Client: How does a minibinder grip a surface that mixes greasy side chains with charged and polar ones, across helices and a strand? My target is a type II toxin-antitoxin system RelE/ParE family toxin from Bilophila.

Target sequence: MSADQYYKVNWLRLALRDMREIATYIAQDSPKAGKAVVERIWQEGQRLCSLADRGRPGRVPGTRELVLDGLPYFLAYRVKGRTVQILRVIHTSRQWPLQ

Starting binder: MKFSEEELKKMAEEIVKSGGKVSPEMLEKILNMSLEDQWKLFSFMVLILVKQKKDGTALKNLHKALKKYNKELADFLLNYIEMSKIFEEVFYNQ

A model of the two together, with the target as the first chain:
């Protein structure tokens, strides 16, 4: 395995909780749409293993934000060594950072 | 070694059908494919499990098999096991 060409992607507990909440919210109206949105968010997050600098510098110092094209969500993440830590999954209409 | 997305989807289907109890030949293929192909394979496995409303048993069995040979890859698979749990908990009871 060529570890030098990738970052390990680690979804932190709050990010997984965010994903569950998003899934639950959308599934109330459309389980099919909920599955598609969660899949898309997951796959975009995993792509950070080879594209860790794709996100913009984040509103919270030391973080980056990946806006998910066509979805009203962004990922807040940080890079620590050779690990991408996905901190949160946030709806673009929510106030961030939370006050 | 690179695999097309169609090849990776077929491999994922085969692994899920076997419940994650892969042949030595399949295990060797997984261990030797690129990291990019590995995450795509695991992603396809999660999606197939969701489509079939199956729990993460196939992923857990694959994890056990990989852990003996490549701990880092096995640890990487844990992300997919967690995502499979979210799908199961949220969507299977709908």
């Amino acid at each position: 395995m060529s570890a030098d060409q990738y970052y390990k992607v680690n979804w932190l507990r709050l990010a997984l909780r965010d994903m569950r909440e998003i899934a639950t919210y959308i599934a109330q109206d459309s389980p099919k749409a909920g599955k598609a949105v969660v899949e898309r968010i997951w796959q975009e997050g995993q792509r950070l293993c080879s594209l860790a600098d794709r996100g913009r510098p984040g509103r919270v110092p030391g973080t980056r934000e990946l806006v998910l094209d066509g979805l009203p969500y962004f990922l807040a993440y940080r890079v620590k060594g050779r690990t991408v830590q996905i901190l949160r999954v946030i709806h673009t209409s929510r106030q961030w950072p939370l006050q | 070694m690179k695999f097309s997305e169609e090849e990776l989807k077929k491999m994922a289907e085969e692994i899920v059908k076997s419940g994650g109890k892969v042949s030595p030949e399949m295990l060797e293929k997984i261990l030797n494919m690129s990291l990019e192909d590995q995450w795509k394979l695991f992603s396809f496995m999660v999606l197939i499990l969701v489509k079939q409303k199956k729990d993460g048993t196939a992923l857990k069995n694959l994890h056990k098999a990989l852990k003996k040979y490549n701990k880092e890859l096995a640890d990487f698979l844990l992300n997919y096991i967690e995502m499979s749990k979210i799908f199961e908990e949220v969507f299977y009871n709908q």

Consultant: It needs to cover the greasy parts without leaving buried polar groups unpaired. This binder approaches with helices 3 and 5. Every structure and outcome here is computed, with a model's rating of the interface standing in for an experiment.

Client: Take binder Tyr80 to Phe, Glu89 to Gln and Phe91 to Lys together. On the target, Tyr80 touches Trp42 and hydrogen-bonds to Gln46, Glu89 forms a salt bridge with Arg20, and Phe91 covers Ala23, Ala27, Pro31, Gly34, Lys35 and Val38.

Consultant: That mutant is far inferior by the score, and the model cannot place it reliably. It gives up a hydroxyl, a charge and a broadly packed ring at once, so no single loss can be blamed.

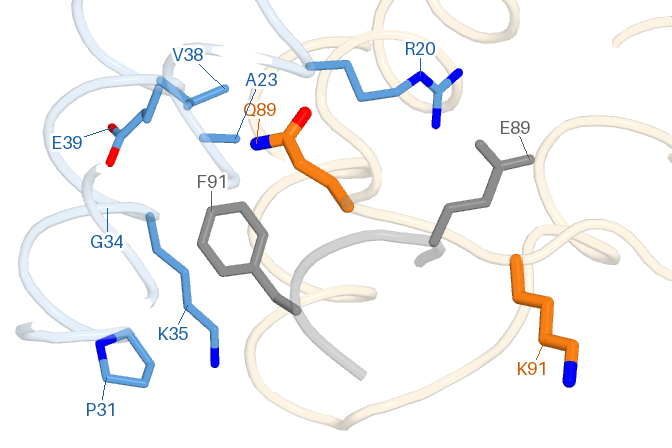
Phe91 to Lys and Glu89 to Gln, overlaid on the parent pose near target Arg20, Ala23 and Val38, with old side chains gray, new ones orange and target residues blue. Each close-up shows one of several predicted models, with close polar atoms joined by dashes; the description keeps to bonds found in a majority of the models.

Client: What about binder Met83 to Ile? The methionine rests against target Met19 and Trp42.

Consultant: It is predicted to be very harmful, leaving no dependable binding arrangement. Isoleucine is shorter and branches near the backbone, which may fit poorly in this particular parent sequence.

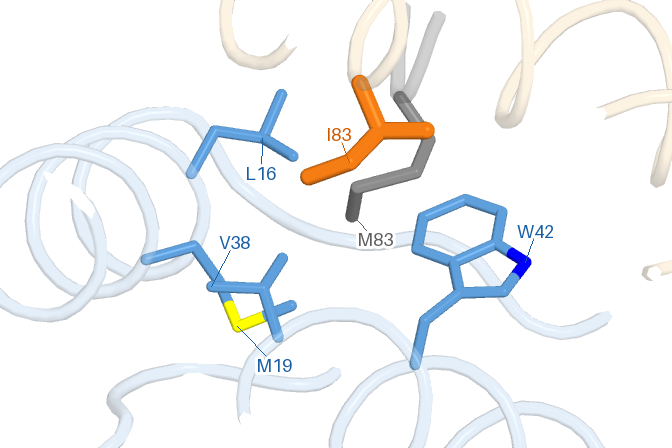
Met83 to Ile beside target Met19 and Trp42.

Client: Suppose the binder takes Asp75 to Trp, Phe87 to Gln and Phe91 to Arg. Asp75 grazes target Lys8, Phe87 meets target Lys35 and Val38, and Phe91 covers the patch around target Ala23.

Consultant: By the score this is greatly inferior, and its placement is uncertain. Trading two packed rings for polar side chains is a plausible cause, though the tryptophan could contribute.

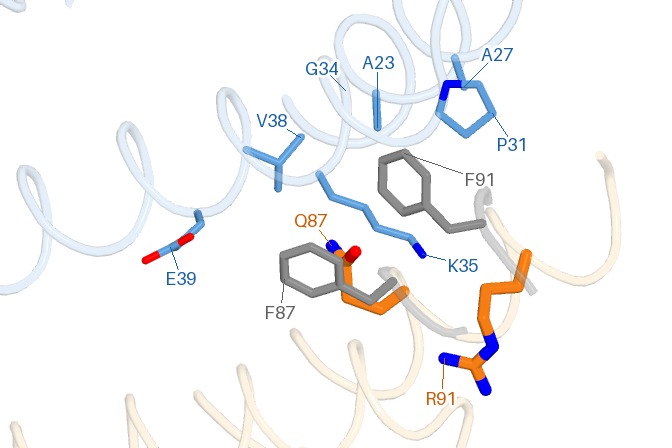
Phe91 to Arg and Phe87 to Gln, overlaid on the parent pose near target Ala23, Lys35 and Val38.

Client: And binder Lys29 to Ile, Ser43 to Tyr and Lys54 to Leu? Neither lysine has a lasting target contact, and the serine only brushes target Trp42 and Gln43.

Consultant: The combination is superior by the score and becomes the parent sequence. Binder Tyr43 lies against target Trp42 and Gln43, while Ile29 and Leu54 make no consistent contact. Binder Val46 also reaches target Trp42, and binder Asn79 reaches target Asn10. The ring may fill space that serine leaves empty, but its effect is not separated from the other two mutations.

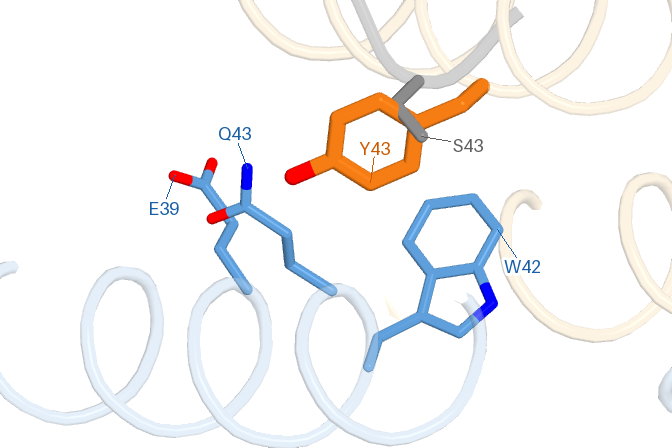
Ser43 to Tyr with target Glu39, Trp42 and Gln43.

Client: Binder Ile86 sits against target Leu16 and Arg20. How does Ile86 to Val fare?

Consultant: The prediction is of severe harm. Valine keeps Arg20 but loses Leu16, and binder Phe91 slips off target Pro31. Despite contacts gained by binder Asn79 and Tyr80, the missing carbon seems to matter for packing.

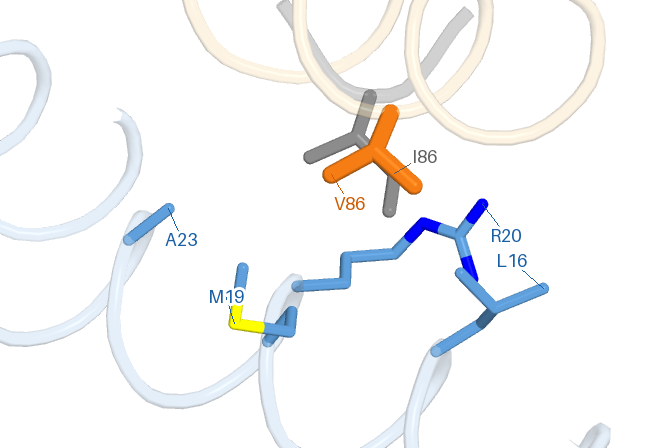
Ile86 to Val among target Leu16, Met19, Arg20 and Ala23.

Client: Consider binder Asn79 to Ile. The asparagine touches target Asn10 and Trp11 and hydrogen-bonds to the Trp11 backbone.

Consultant: This one is far inferior by the score. Isoleucine keeps both neighbors and adds target Trp42, and binder Tyr43 gains a hydrogen bond to target Gln43. But the backbone bond is gone, and a nonpolar side chain probably leaves that part of the strand covered and unpaired.

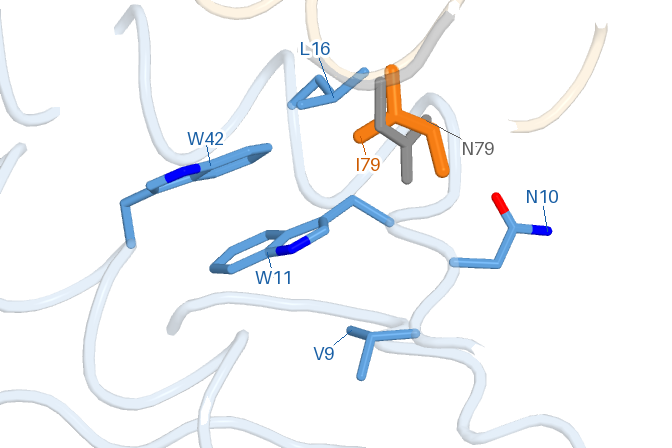
Asn79 to Ile near target Asn10, Trp11 and Trp42.

Client: What does binder Ile86 to Phe do, at that spot against target Leu16 and Arg20?

Consultant: It is predicted to be very harmful, with no trustworthy model of the complex. The ring may be too bulky. Together with the valine result, this suggests a space closely matched to isoleucine.

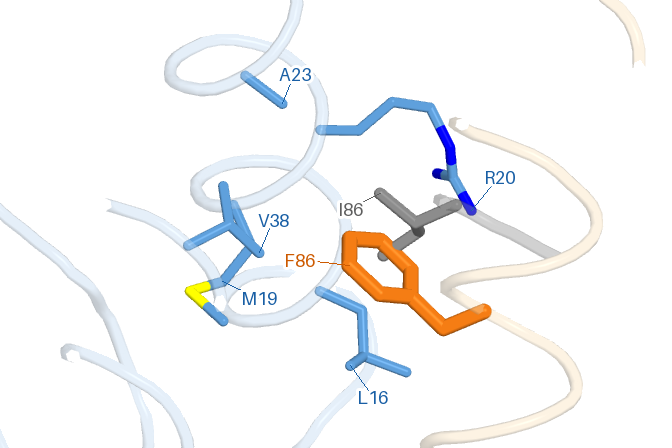
Ile86 to Phe near target Leu16, Met19 and Arg20.

Client: Now take binder Glu36 to Trp, Val46 to Ala and Met83 to Leu. On the target, Glu36 touches and hydrogen-bonds to Tyr6, Val46 meets Trp42, and Met83 meets Met19 and Trp42.

Consultant: The mutant is much inferior by the score, and its docking is unresolved. Two contacts with Trp42 are altered together, which could loosen the packing, but the three effects cannot be untangled.

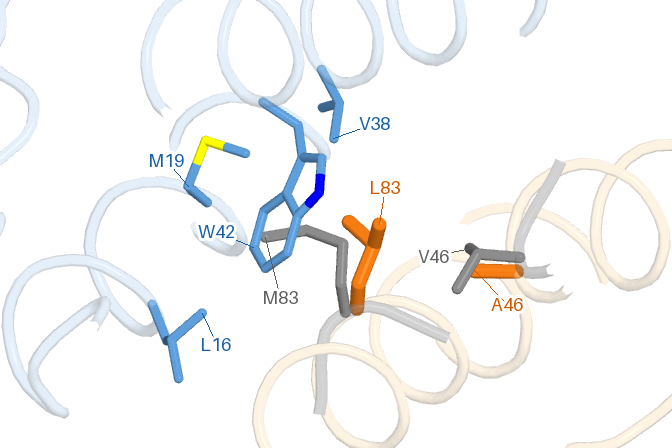
Met83 to Leu and Val46 to Ala around target Met19 and Trp42.

Client: How about binder Phe91 to Ile alone? The ring lies over target Ala23, Ala27, Pro31, Gly34 and Lys35.

Consultant: Severe harm is predicted, and the model finds no convincing placement. Being hydrophobic is apparently not enough. Alanines and glycine make a shallow surface that a flat ring probably covers better than a branched chain.

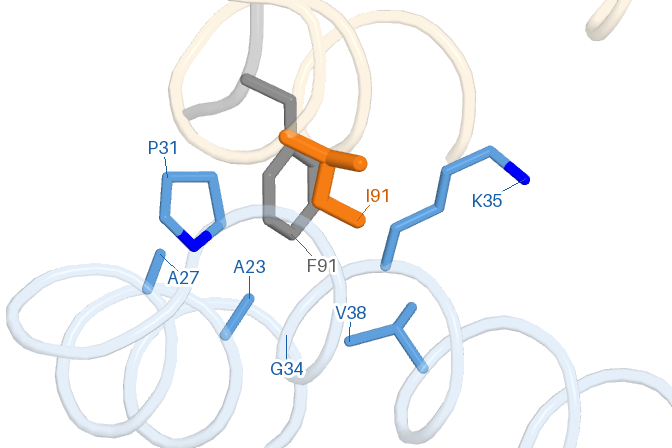
Phe91 to Ile by target Ala23, Ala27, Pro31 and Gly34.

Client: Binder Val50 leans on target Lys35. What happens with Val50 to Asp?

Consultant: It is inferior by the score. Aspartate forms a salt bridge with Lys35 but also sits near the negative charge of target Glu39. Binder Val46, Asn79 and Met83 each lose a contact, although Asn79 picks up target Trp42. Repulsion and disturbed packing may outweigh the new charge pair.

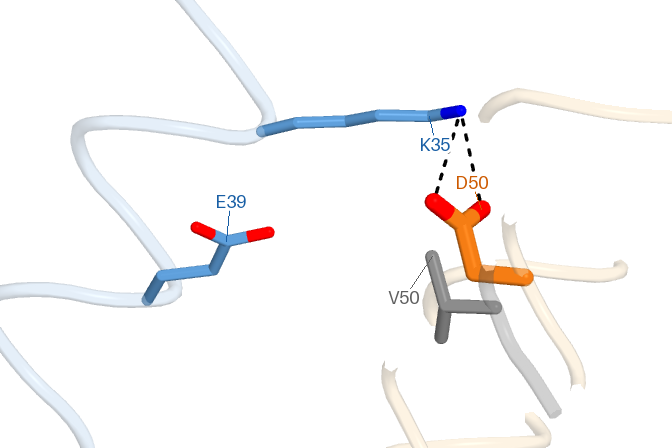
Val50 to Asp with target Lys35 and Glu39.

Client: And binder Leu47 to Lys? The leucine rests on target Glu39.

Consultant: That is predicted to be helpful, and the parent sequence takes it on. Lysine makes no persistent target contact in this mutant, so the contacts do not explain the gain. A positive charge may simply suit the neighborhood of Glu39 better than leucine does.

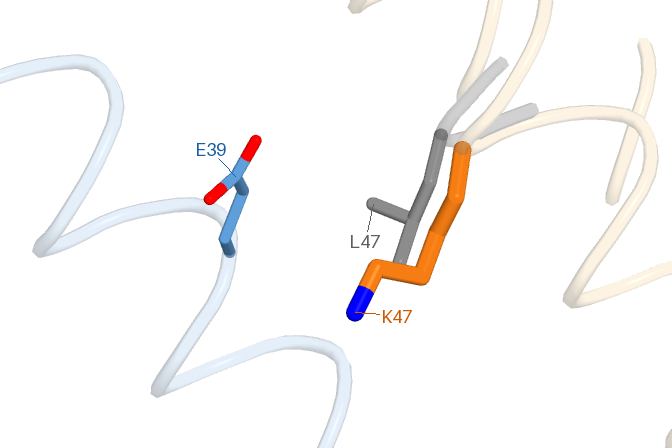
Leu47 to Lys near target Glu39.

Client: What of binder Trp39 to Gln, where the tryptophan touches target Cys49?

Consultant: The mutant is far superior by the score and is the new parent sequence. Glutamine hydrogen-bonds to the backbone of target Tyr7 and Val9. Binder Tyr43 shifts from target Gln43 to Gln46, and binder Val50 leaves target Lys35. An amide can both donate and accept hydrogen bonds, which likely suits this exposed backbone better than a bulky ring.

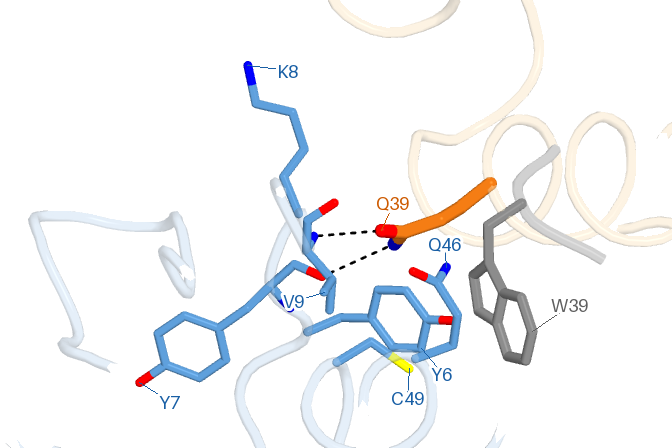
Trp39 to Gln near target Tyr7, Val9 and Cys49.

Client: Binder Glu36 now lies against target Tyr6. How does Glu36 to Arg compare?

Consultant: It is predicted to be harmless, with no gain either, so the parent sequence stays. Arginine also rests on Tyr6, suggesting that the sign of the charge matters little here.

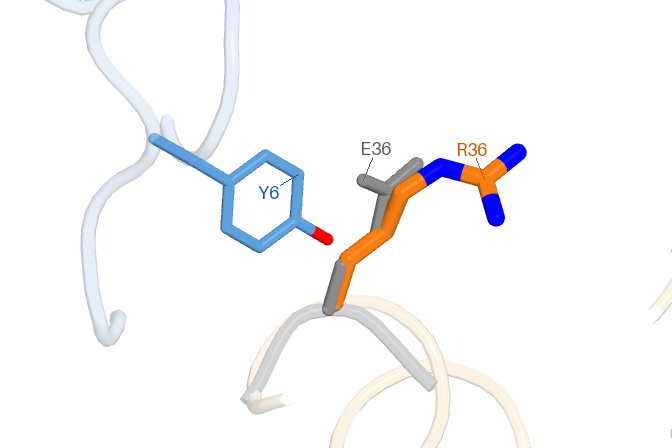
Glu36 to Arg beside target Tyr6.

Client: And binder Glu36 to Asp, at the same contact with target Tyr6?

Consultant: The two are about level by the score, and the mutation is not kept. Aspartate holds the Tyr6 contact, and binder Tyr43 regains target Gln43. The position seems tolerant of length as well as charge.

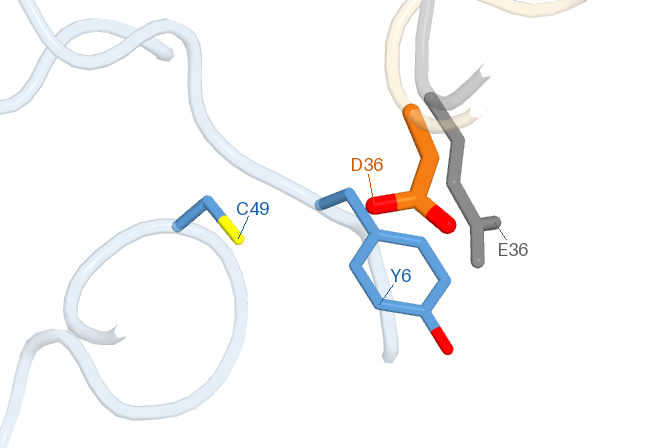
Glu36 to Asp with target Tyr6 and Cys49.

Client: Binder Gln39 bonds to the backbone of target Tyr7 and Val9. What about Gln39 to Glu?

Consultant: This is predicted to be harmful. Glutamate touches target Tyr6 and hydrogen-bonds to it and to target Gln46, but both backbone bonds disappear. The shape is almost unchanged, so the lost amide donor or the added charge is the likely cause.

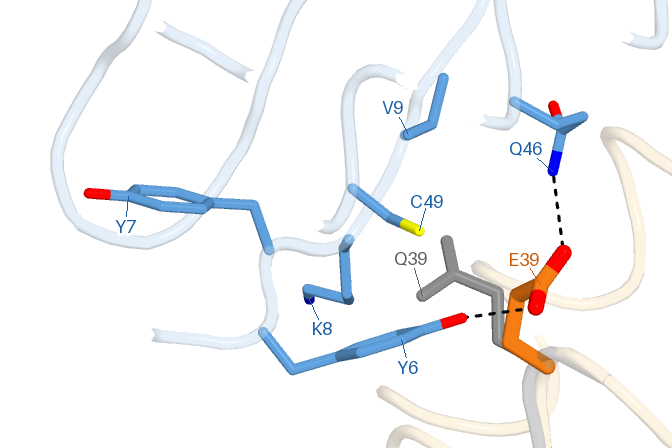
Gln39 to Glu near target Tyr6, Tyr7, Val9 and Gln46.

Client: Take binder Val46 to Trp, Asn79 to Leu and Phe87 to Asp. On the target, Val46 touches Trp42, Asn79 hydrogen-bonds to Asn10 and the Trp11 backbone, and Phe87 contacts Lys35, Val38, Glu39 and Trp42.

Consultant: It is far inferior by the score, with no credible binding geometry. Crowding at 46, lost hydrogen bonds at 79 and an acid near target Glu39 could each contribute.

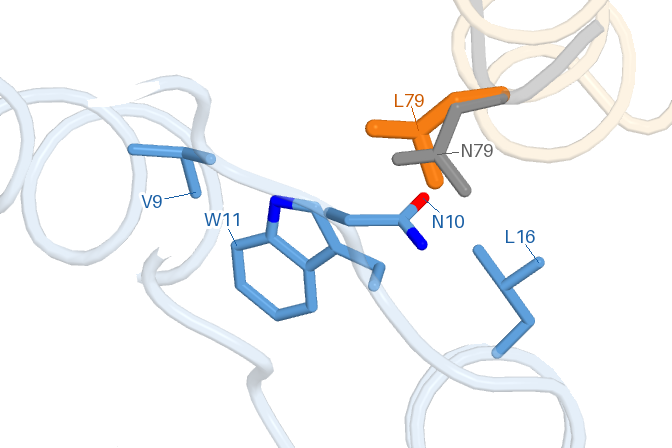
Asn79 to Leu, overlaid on the parent pose near target Asn10 and Trp11.

Client: How does binder Phe87 to His do by itself, starting from those contacts with target Lys35, Val38, Glu39 and Trp42?

Consultant: The model predicts harm. Histidine retains only Glu39. Binder Met83 loses target Trp11, and binder Ile86 trades target Leu16 for Met19. A smaller, more polar ring probably fills this space less well.

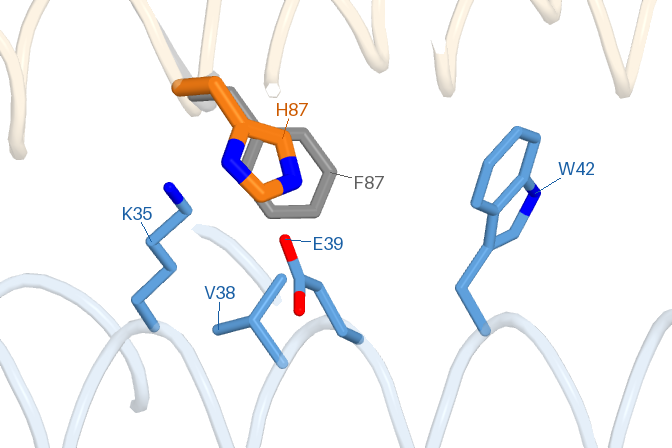
Phe87 to His among target Lys35, Val38, Glu39 and Trp42.

Client: What about binder Asn79 to Glu? The asparagine packs against target Asn10 and Trp11, bonding to the former and to the latter's backbone.

Consultant: It is predicted to be harmless but no improvement, so asparagine stays. Glutamate preserves both hydrogen bonds. Binder Glu82 gains a salt bridge with target Arg20, while binder Met83 and Ile86 each shed a contact. Set beside isoleucine, this suggests that position 79 needs a hydrogen-bonding group.

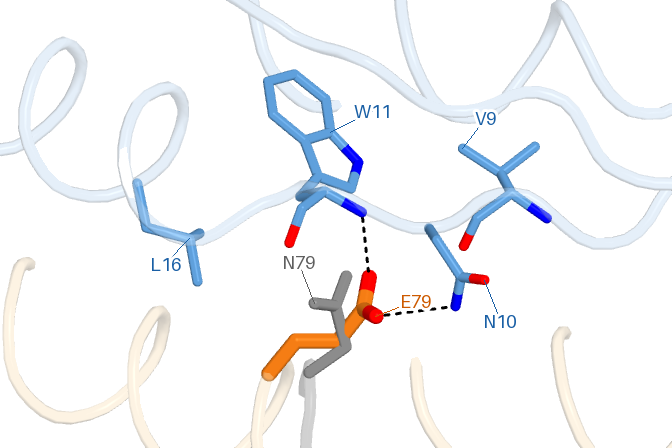
Asn79 to Glu beside target Asn10 and Trp11.

Client: And binder Met83 to Ile in the current parent sequence, where methionine touches target Trp11, Met19 and Trp42?

Consultant: Here it is roughly equal by the score and is not carried forward. Isoleucine keeps Met19 and Trp42 and exchanges Trp11 for target Leu16. The same mutation is very harmful in the starting binder, so the mutations adopted since may steady the interface enough to absorb it.

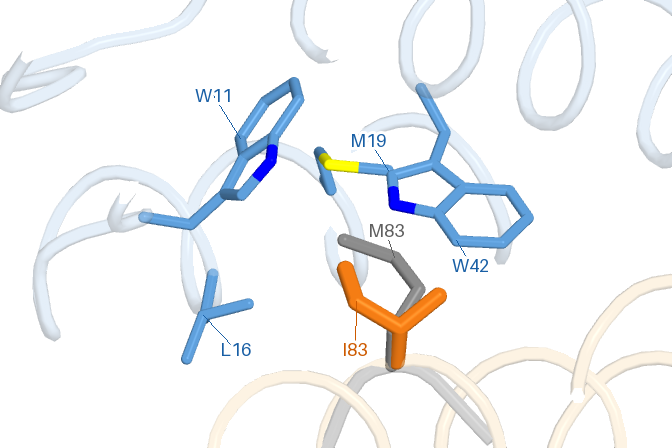
Met83 to Ile among target Trp11, Leu16, Met19 and Trp42.

Client: Which design is best overall?

Consultant: The one carrying Lys29 to Ile, Trp39 to Gln, Ser43 to Tyr, Leu47 to Lys and Lys54 to Leu. It is far superior to the start by the score, and its interface is confidently predicted. In this model, binder Lys47 also touches target Trp42.

Final binder: MKFSEEELKKMAEEIVKSGGKVSPEMLEIILNMSLEDQQKLFYFMVKILVKQKLDGTALKNLHKALKKYNKELADFLLNYIEMSKIFEEVFYNQ

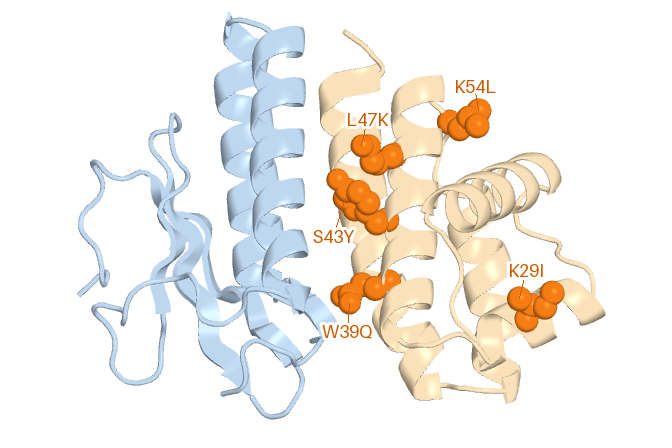
The whole final complex, with the target pale blue, the binder pale orange and side chains that differ from the start as orange spheres.

Client: So what does this target want from a binder?

Consultant: The predictions favor well-fitted nonpolar side chains against its helices. That means binder Phe91 over the alanine and glycine patch, Phe87 by target Val38 and Trp42, and Ile86 against target Leu16. Methionine is the safer choice at binder position 83. Binder Tyr43, Val46 and Tyr80 gather around target Trp42, and binder Glu89 pairs with target Arg20, though their separate contributions are untested.

Along the strand, they favor polar groups that bond to backbone: glutamine at binder position 39, and asparagine or glutamate at 79. Lysine is preferred to leucine at 47, and 36 accepts either charge. They argue against resizing binder Ile86, replacing the rings at 87 and 91, making 79 nonpolar, or putting an acid at 39 or 50.